Side-chain changes in a nanobody against a Sphingomonas TonB-domain protein

The target is a TonB C-terminal domain-containing protein from Sphingomonas, and the sequence used may be just one domain of it. The site spans a largely hydrophobic helical face, neighboring strands bearing arginines and threonines, and a glycine-rich loop.

Target sequence: MQAAEAATLVLRQVRPCVQQVVNPGPGAERIRVTLRLHYNRDGMLAATPVILGHSGVDAGNAAYVARLNDQLTTVFRNRPLRDMPPALYGAPGGWSDFTLRFRLPG

The binder is a 118-residue nanobody, starting from this sequence: QVQLVESGGGLVQPGGSLRLSCVDSRSLSSDDILNWYRQAPGKERELVAALFSGGGADYADSVKGRFTISRDNAKNTVYLQMRDLKPEDTAVYYCNLGLDLNGPPGPWGQGTQVTVSS

Modelled complex:
């Protein structure tokens, strides 16, 4: 059981969550948001996703940062990971804690 | 076949310093999130530092002010400079790329052991 398999399962399950994010306006697609997602062993988020930082922010899109943050801290709520290998949970290559780059479709 | 290889660990006294290195067999993208995690025996892995596009970084509260993450793109290398090391910093340290919905996740290497002992 390889680290790539656990992360692949996570990406498949996170994608529908992030697809709910609504573009707040022109230029928001240039913003990249870095998140931390920390999960419990039961697959539920251990805490609200943490916004670690942003890039691609400029004068034309700065107003959208708060709107993106608000959505990104919400869209994972009540969306547990399913069918995750319990033995790998907290190991290197496991599924307890990730950073994720978010970007609106361009 | 992509590999991240950590090095630079060792035995050090409390208050000492170490610099960890992580070499990517591929070229690192300026857009990659670069992470250092650590894991002590019996504990889950902990995100220690993350470096984003644009040069911003974030750190675990337990290491803020003592650890610095950086990159050298010419060498495809990520560094973790550790200062004022404490026994609770004892762990295996791993580098890893953050997840991206548009790309495959990277593998995990073997890590490098840091032991802080008086």
């Amino acid at each position: 059981m390889q680290a790539a398999e656990a992360a692949t399962l996570v990406l498949r399950q996170v994608r529908p969550c992030v697809q709910q994010v609504v573009n707040p306006g022109p230029g928001a697609e240039r913003i990249r948001v870095t998140l931390r997602l920390h999960y419990n062993r039961d697959g539920m988020l251990a805490a609200t996703p943490v916004i670690l930082g942003h890039s691609g922010v400029d004068a034309g899109n700065a107003a959208y940062v708060a709107r993106l943050n608000d959505q990104l801290t919400t869209v994972f709520r009540n969306r547990p990971l399913r069918d995750m290998p319990p033995a790998l949970y907290g190991a290197p290559g496991g599924w307890s804690d990730f950073t994720l780059r978010f970007r609106l479709p361009g | 076949q992509v590999q991240l290889v950590e090095s630079g660990g060792g035995l050090v006294q409390p208050g000492g310093s170490l610099r960890l290195s992580c070499v990517d067999s591929r070229s690192l993208s300026s857009d990659d999130i670069l992470n250092w995690y650590r894991q002590a025996p019996g504990k889950e892995r902990e995100l220690v530092a993350a470096l984003f596009s644009g040069g911003g970084a974030d750190y675990a509260d337990s290491v803020k002010g003592r650890f610095t993450i950086s990159r050298d793109n010419a060498k495809n290398t990520v560094y973790l400079q550790m200062r004022d090391l404490k026994p609770e910093d004892t762990a295996v340290y791993y580098c890893n790329l953050g997840l991206d919905l548009n790309g495959p996740p990277g593998p995990w290497g073997q890590g490098t052991q840091v032991t802080v002992s008086s």

Numbering runs sequentially along each chain and follows no antibody scheme. Swaps always refer to the binder. All structures and outcomes here are computed, and none comes from experiment.

At the outset, the binder's CDR1 and CDR2 loops lie against the strands, CDR3 reaches between strand and helix, and the framework meets the target loop around G90. Each variant is built on the working design, the best so far, and compared with it.

D31E+N35S+D58T alters binder D31, which forms salt bridges with target R32 and R101, N35, which hydrogen-bonds to target T99, and D58, which rests on target L52. The predicted effect is strongly negative, and no reliable pose emerges. Lengthening the acid and shortening the amide may put both out of register with their partners.

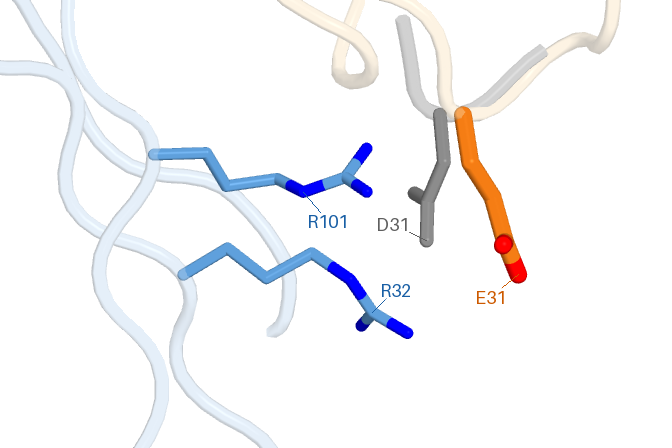
D31E near target R32 and R101, overlaid on the earlier pose, with the old side chain gray, the new one orange and target residues blue. Dashes in these pictures mark polar contacts in a single prediction; the discussion ignores those that don't recur across predictions.

In F52A+S53G+L101V, the outgoing phenylalanine covers target T34, L52 and G53, the serine grazes target S55, and the leucine lies against target R15 and V18. This variant scores above the starting sequence and becomes the working design. The alanine still meets target T34 and L52, while the valine touches target V18, L100 and F102 and pairs backbones with target R101. Binder D31 gains a hydrogen bond to target S55. Less bulk may let CDR2 settle against the strands, though no swap can be credited alone.

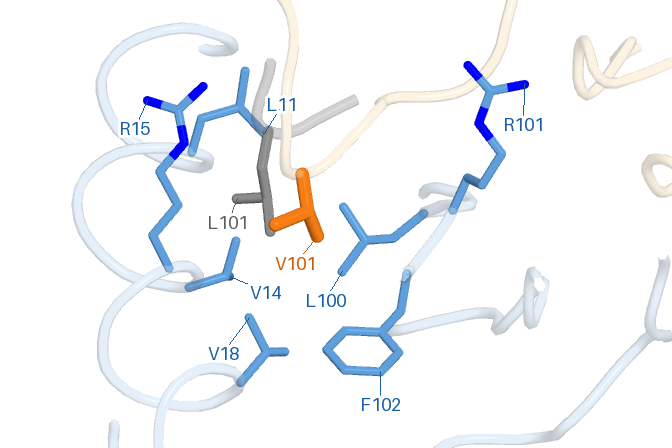
L101V among target R15, V18, L100 and F102.

V101L+G106A restores leucine where valine touches target V18, L100 and F102, and replaces a glycine with no lasting target contact. It scores about level with the working design, which stays. The leucine leans toward the helix, meeting target L11, R15 and V18, and binder G103 loses a backbone hydrogen bond to target R15. Either aliphatic residue seems to suit this patch.

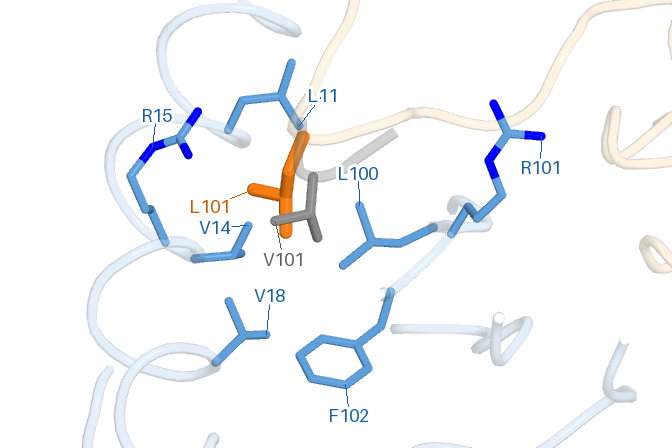
V101L beside target L11, R15 and V18.

D32E+D100F changes binder aspartates that both form salt bridges with target R101. The variant scores far below the working design and cannot be placed with confidence. Glutamate keeps its charge but phenylalanine has none, so poorer pairing with the arginine is a plausible cause.

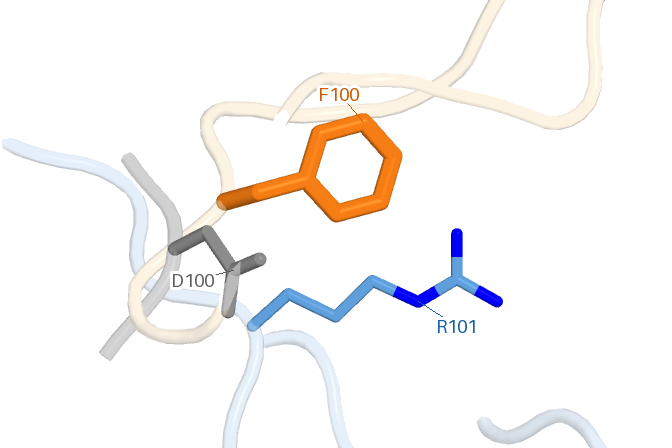
D100F next to target R101.

D31N+G53S+L99A replaces the aspartate holding target R32 and S55, a glycine skimming the strands, and a leucine nestled among target V10, L11, F98 and L100. Its predicted effect is large and negative. The serine hydrogen-bonds to target S55, but the asparagine keeps only a backbone bond to target R101, and the alanine packs against target L11 alone. The new bond probably cannot repay a lost salt bridge and an underfilled pocket.

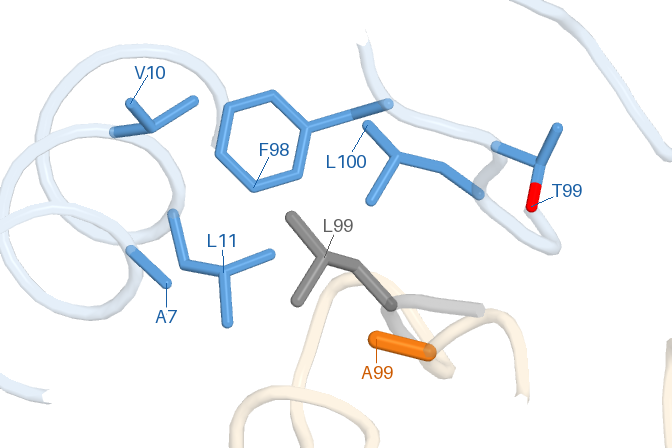
L99A facing target V10, L11, F98 and L100.

D31S+V101F removes that same aspartate from target R32 and S55 and enlarges the valine beside target V18. The result scores far below the working design. Serine bonds to target R101 but loses R32 and S55. The ring spreads over target L11, V14, R15, V18 and L100, while binder P105 leaves target L11. Lost charge pairing, a displaced CDR3 or both could be responsible.

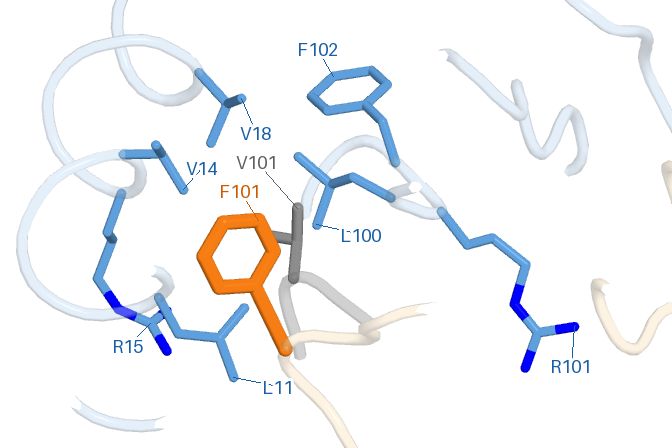
V101F alongside target L11, V14, R15 and V18.

D58N+V101L changes the aspartate resting on target L52 and the valine against target V18, L100 and F102. The predicted effect is positive, and this becomes the working design. The asparagine adds a hydrogen bond to the backbone of target L52, and the leucine again meets target L11, R15 and V18. An amide can donate a hydrogen bond where a carboxylate cannot. Since V101L made no difference alongside G106A, this is a tempting explanation, but D58N is not tested alone.

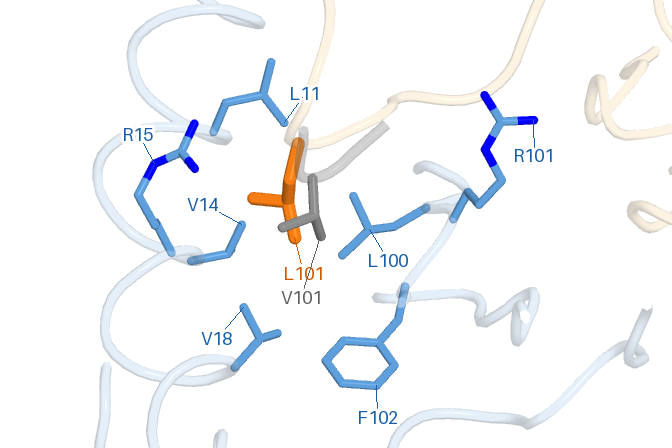
V101L with target L11, R15, V18 and L100.

D31E+N35Y+G53Y enlarges the binder's partners for target R32 and T99, plus the glycine whose backbone now hydrogen-bonds to target T34. It scores far below the working design, with no dependable pose. The tyrosines may simply be too large for such a close approach to the strands.

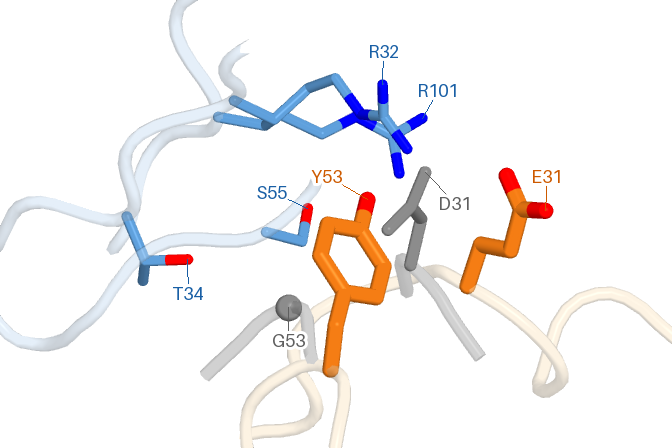
D31E and G53Y near target R32, T34, S55 and R101, overlaid on the earlier pose.

N35S+G53S+L99W replaces the residues bonded to target T99 and T34, and the leucine in the pocket by target F98. The predicted effect is strongly negative. Neither serine keeps its predecessor's hydrogen bond, and tryptophan reaches target A7, V10 and F98 while giving up L11 and L100. Binder D31 also loses its salt bridge and hydrogen bonds, suggesting that the disturbance spreads along the interface.

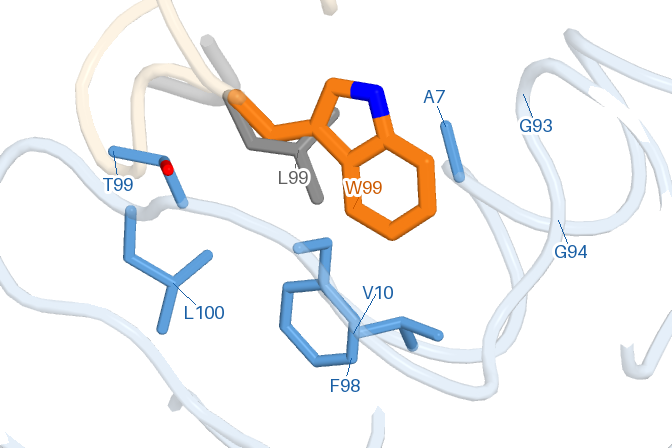
L99W near target A7, V10 and F98.

D32V+G53R+L99H alters an aspartate that now only brushes target R101, the glycine against target T34, and the pocket leucine. This scores far below the working design and yields no trustworthy pose. Histidine is polar for a hydrophobic pocket, and arginine brings bulk and positive charge toward strands that already carry arginines. Either could be costly.

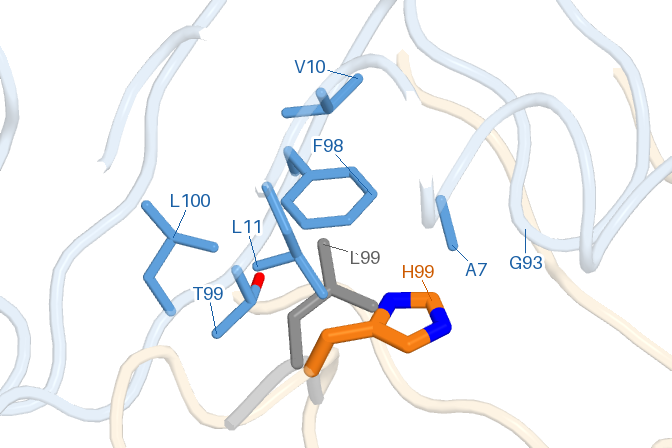
L99H among target V10, L11, F98 and L100.

In N58Y+G98S+N102R, the first asparagine bonds to target L52, the glycine lightly touches target T99, and the second asparagine has no persistent contact. The variant scores below the working design. Serine gains a hydrogen bond to target T99, but tyrosine loses the one to target L52, and the arginine lands near target R103. Binder I33 also slips off target T99 and L100. Charge repulsion and lost packing may outweigh the gain.

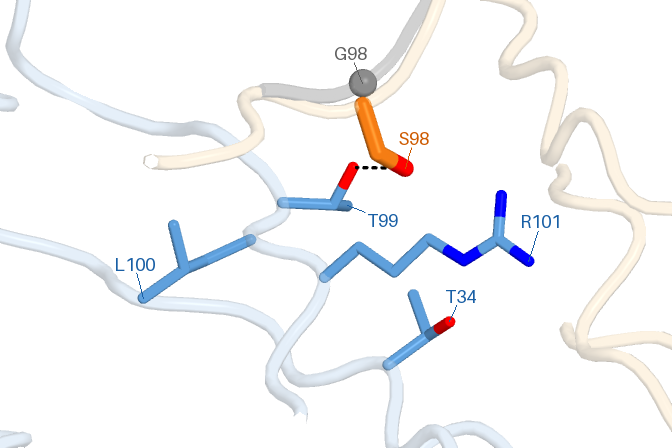
G98S beside target T34 and T99.

I33P+L99F swaps an isoleucine spanning target T34, T99, L100 and R101, together with the pocket leucine. Here the predicted effect is heavily negative. Proline retains only target R101, phenylalanine picks up target A7 but loses L100, and binder G53 no longer bonds to target T34. The likely cost is thinner hydrophobic cover over the strands.

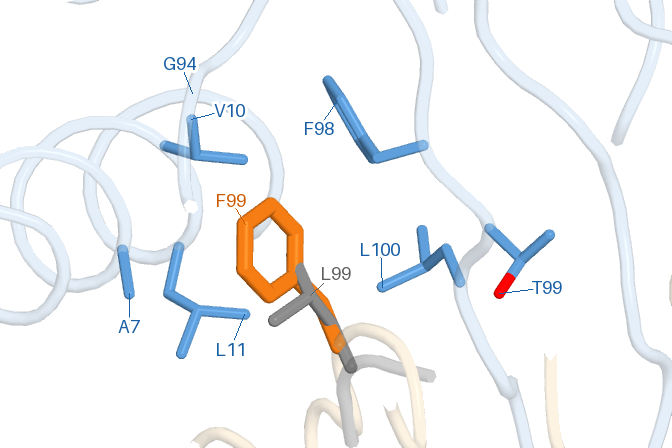
L99F among target A7, V10, L11 and F98.

G53L+G103D+P105I replaces the glycine bonded to target T34, another that skims target L11, and a proline lying on target A7 and L11. It scores far below the working design, and its pose is uncertain. Crowding in CDR2 or a charge beside the hydrophobic helix could explain this, though there are no reliable contacts to check.

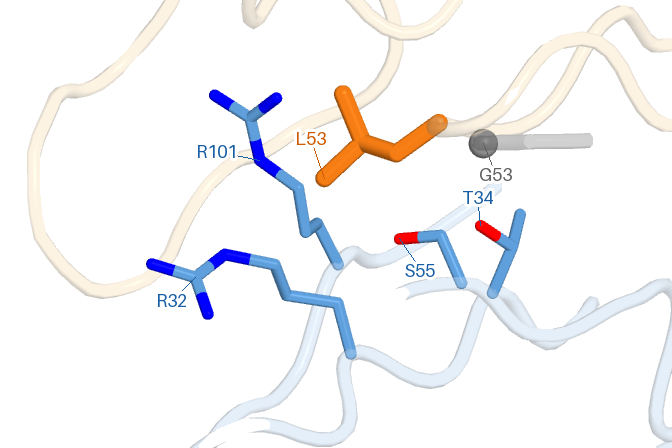
G53L near target R32, T34 and S55.

G54Y+N58Y puts rings in place of a glycine grazing target H54 and S55 and the asparagine bonded to target L52. The predicted effect is sharply negative. The tyrosines rest on target S55 and L52, but the bond to L52 disappears, as does binder D31's bond to target S55. Added bulk in CDR2 seems to displace more useful interactions.

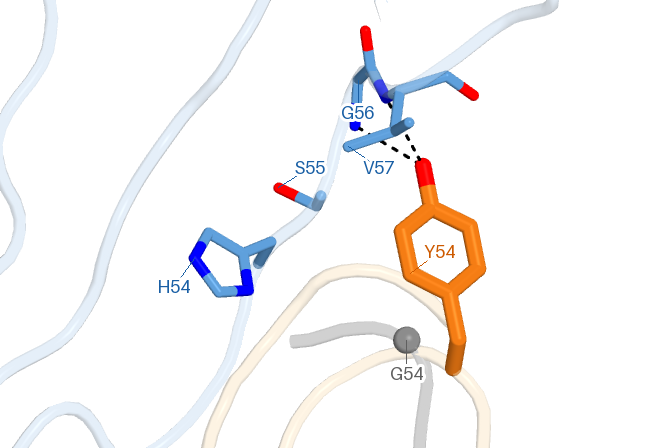
G54Y by target H54 and S55, with the old binder overlaid on the new pose.

N58D+G103L reverts the asparagine bonded to target L52 and enlarges the glycine near target L11. The predicted effect is roughly neutral, so the working design is kept. Aspartate loses the hydrogen bond, leucine makes only glancing contact, and binder D32 regains its salt bridge to target R101. Either the amide's bond matters little or other changes offset its loss, which tempers the earlier case for D58N.

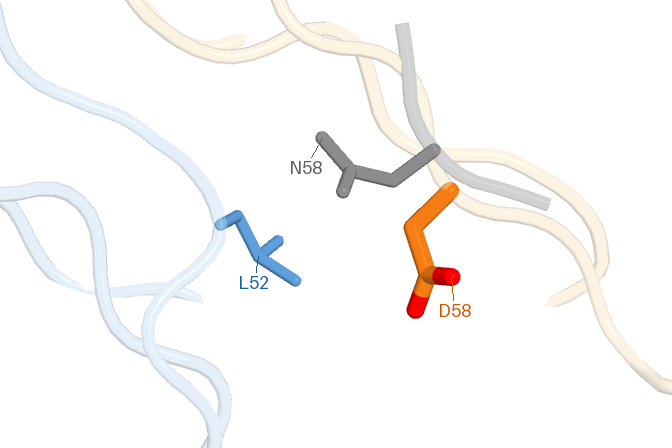
N58D against target L52.

D31Q+N35F+L101H changes the binder's partners for target R32, T99 and the helical patch around V18. The variant scores far below the working design, without a credible pose. Each swap plausibly spoils a chemical match: a charge pair, a hydrogen bond and an aliphatic contact, respectively.

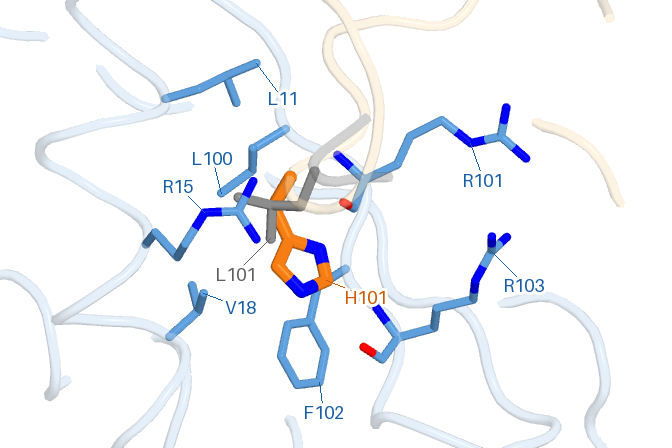
L101H near target L11, R15 and V18.

A52L+G53A+D100I enlarges the small CDR2 residues against target T34 and replaces the aspartate paired with target R101. Its predicted effect is strongly negative. The leucine touches the same residues as the alanine it replaces, position 53 loses its bond to target T34, and isoleucine contacts target R101 without a salt bridge. The extra carbon apparently buys too little to cover these polar losses.

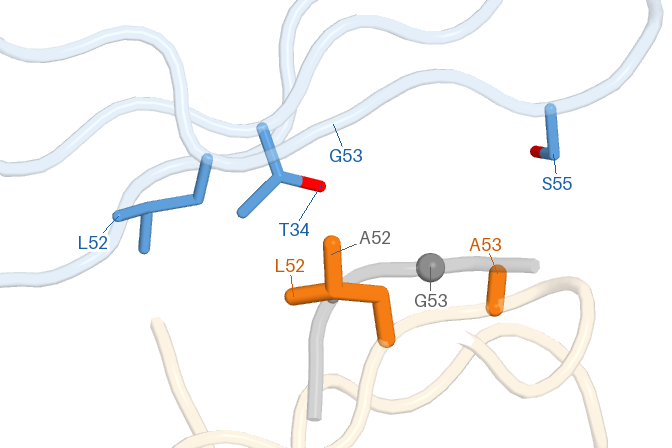
A52L and G53A facing target T34, L52, G53 and S55.

D31S+G98K+L99P alters the aspartate at target R32, the glycine near target T99, and the pocket leucine, whose backbone pairs with target T99 and R101. It scores far below the working design, with no well-defined pose. Proline lacks a backbone NH and could break that strand pairing, on top of the lost acid.

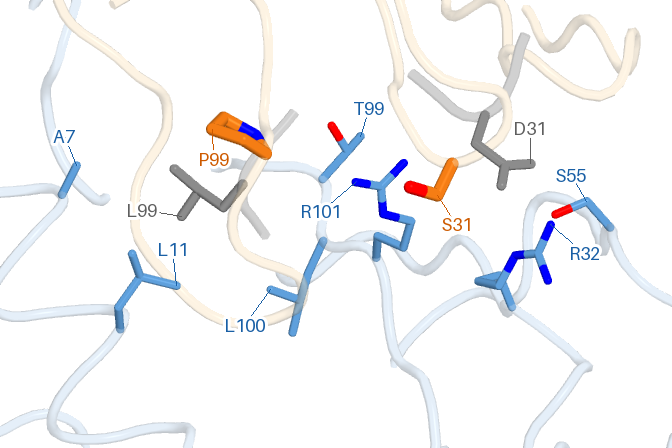
L99P and D31S near target L11, R32, T99 and R101, overlaid on the earlier pose.

D31N+D100S+L101G removes the acids paired with target R32 and R101 and the leucine on target L11, R15 and V18. The predicted effect is again large and negative, and the pose is unresolved. Stripping charge pairing and helix packing together probably leaves too little to orient the binder.

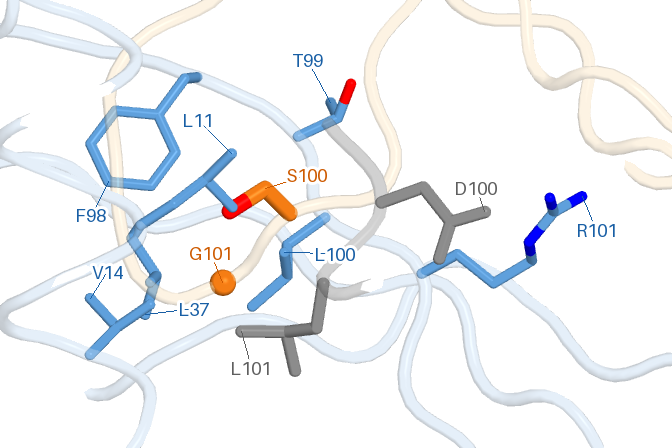
L101G and D100S near target L11, V14, L100 and R101, overlaid on the earlier pose.

The best design overall carries F52A+S53G+D58N, with position 101 back at its original leucine. It scores above the start and has a confidently predicted interface.

Final sequence: QVQLVESGGGLVQPGGSLRLSCVDSRSLSSDDILNWYRQAPGKERELVAALAGGGGANYADSVKGRFTISRDNAKNTVYLQMRDLKPEDTAVYYCNLGLDLNGPPGPWGQGTQVTVSS

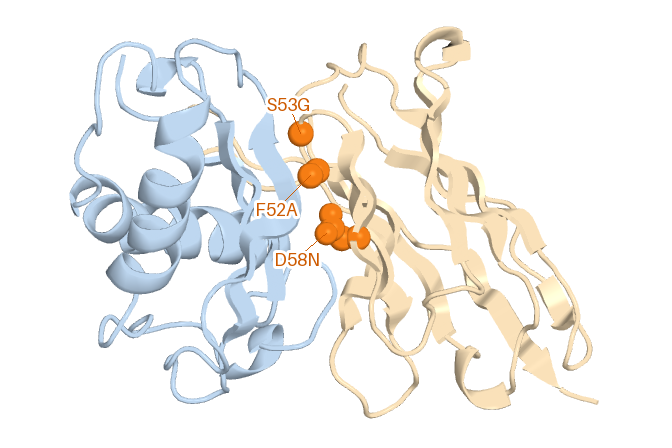
The final complex, with the target pale blue, the binder pale orange and side chains that differ from the start as orange spheres.

Because swaps come in groups, the lessons for single positions remain inferences. The predictions favor aspartate at binder positions 31 and 100, facing target R32 and R101. They favor leucine at 99, filling the pocket of target V10, L11, F98 and L100 while pairing backbones with the strand, and leucine or valine at 101 against target V18. Binder I33 covers the strands and N35 bonds to target T99. Framework Y37, Q39 and R45 bond to the target backbone from G90 to D97, but are never varied.

In CDR2, the predictions favor small residues: alanine at 52 and glycine at 53 and 54. Asparagine at 58 has at most an uncertain edge over aspartate. They disfavor bulk against the strands, loss of the key acids, positive charge near the target's arginines, and a smaller, aromatic or polar replacement for the pocket leucine.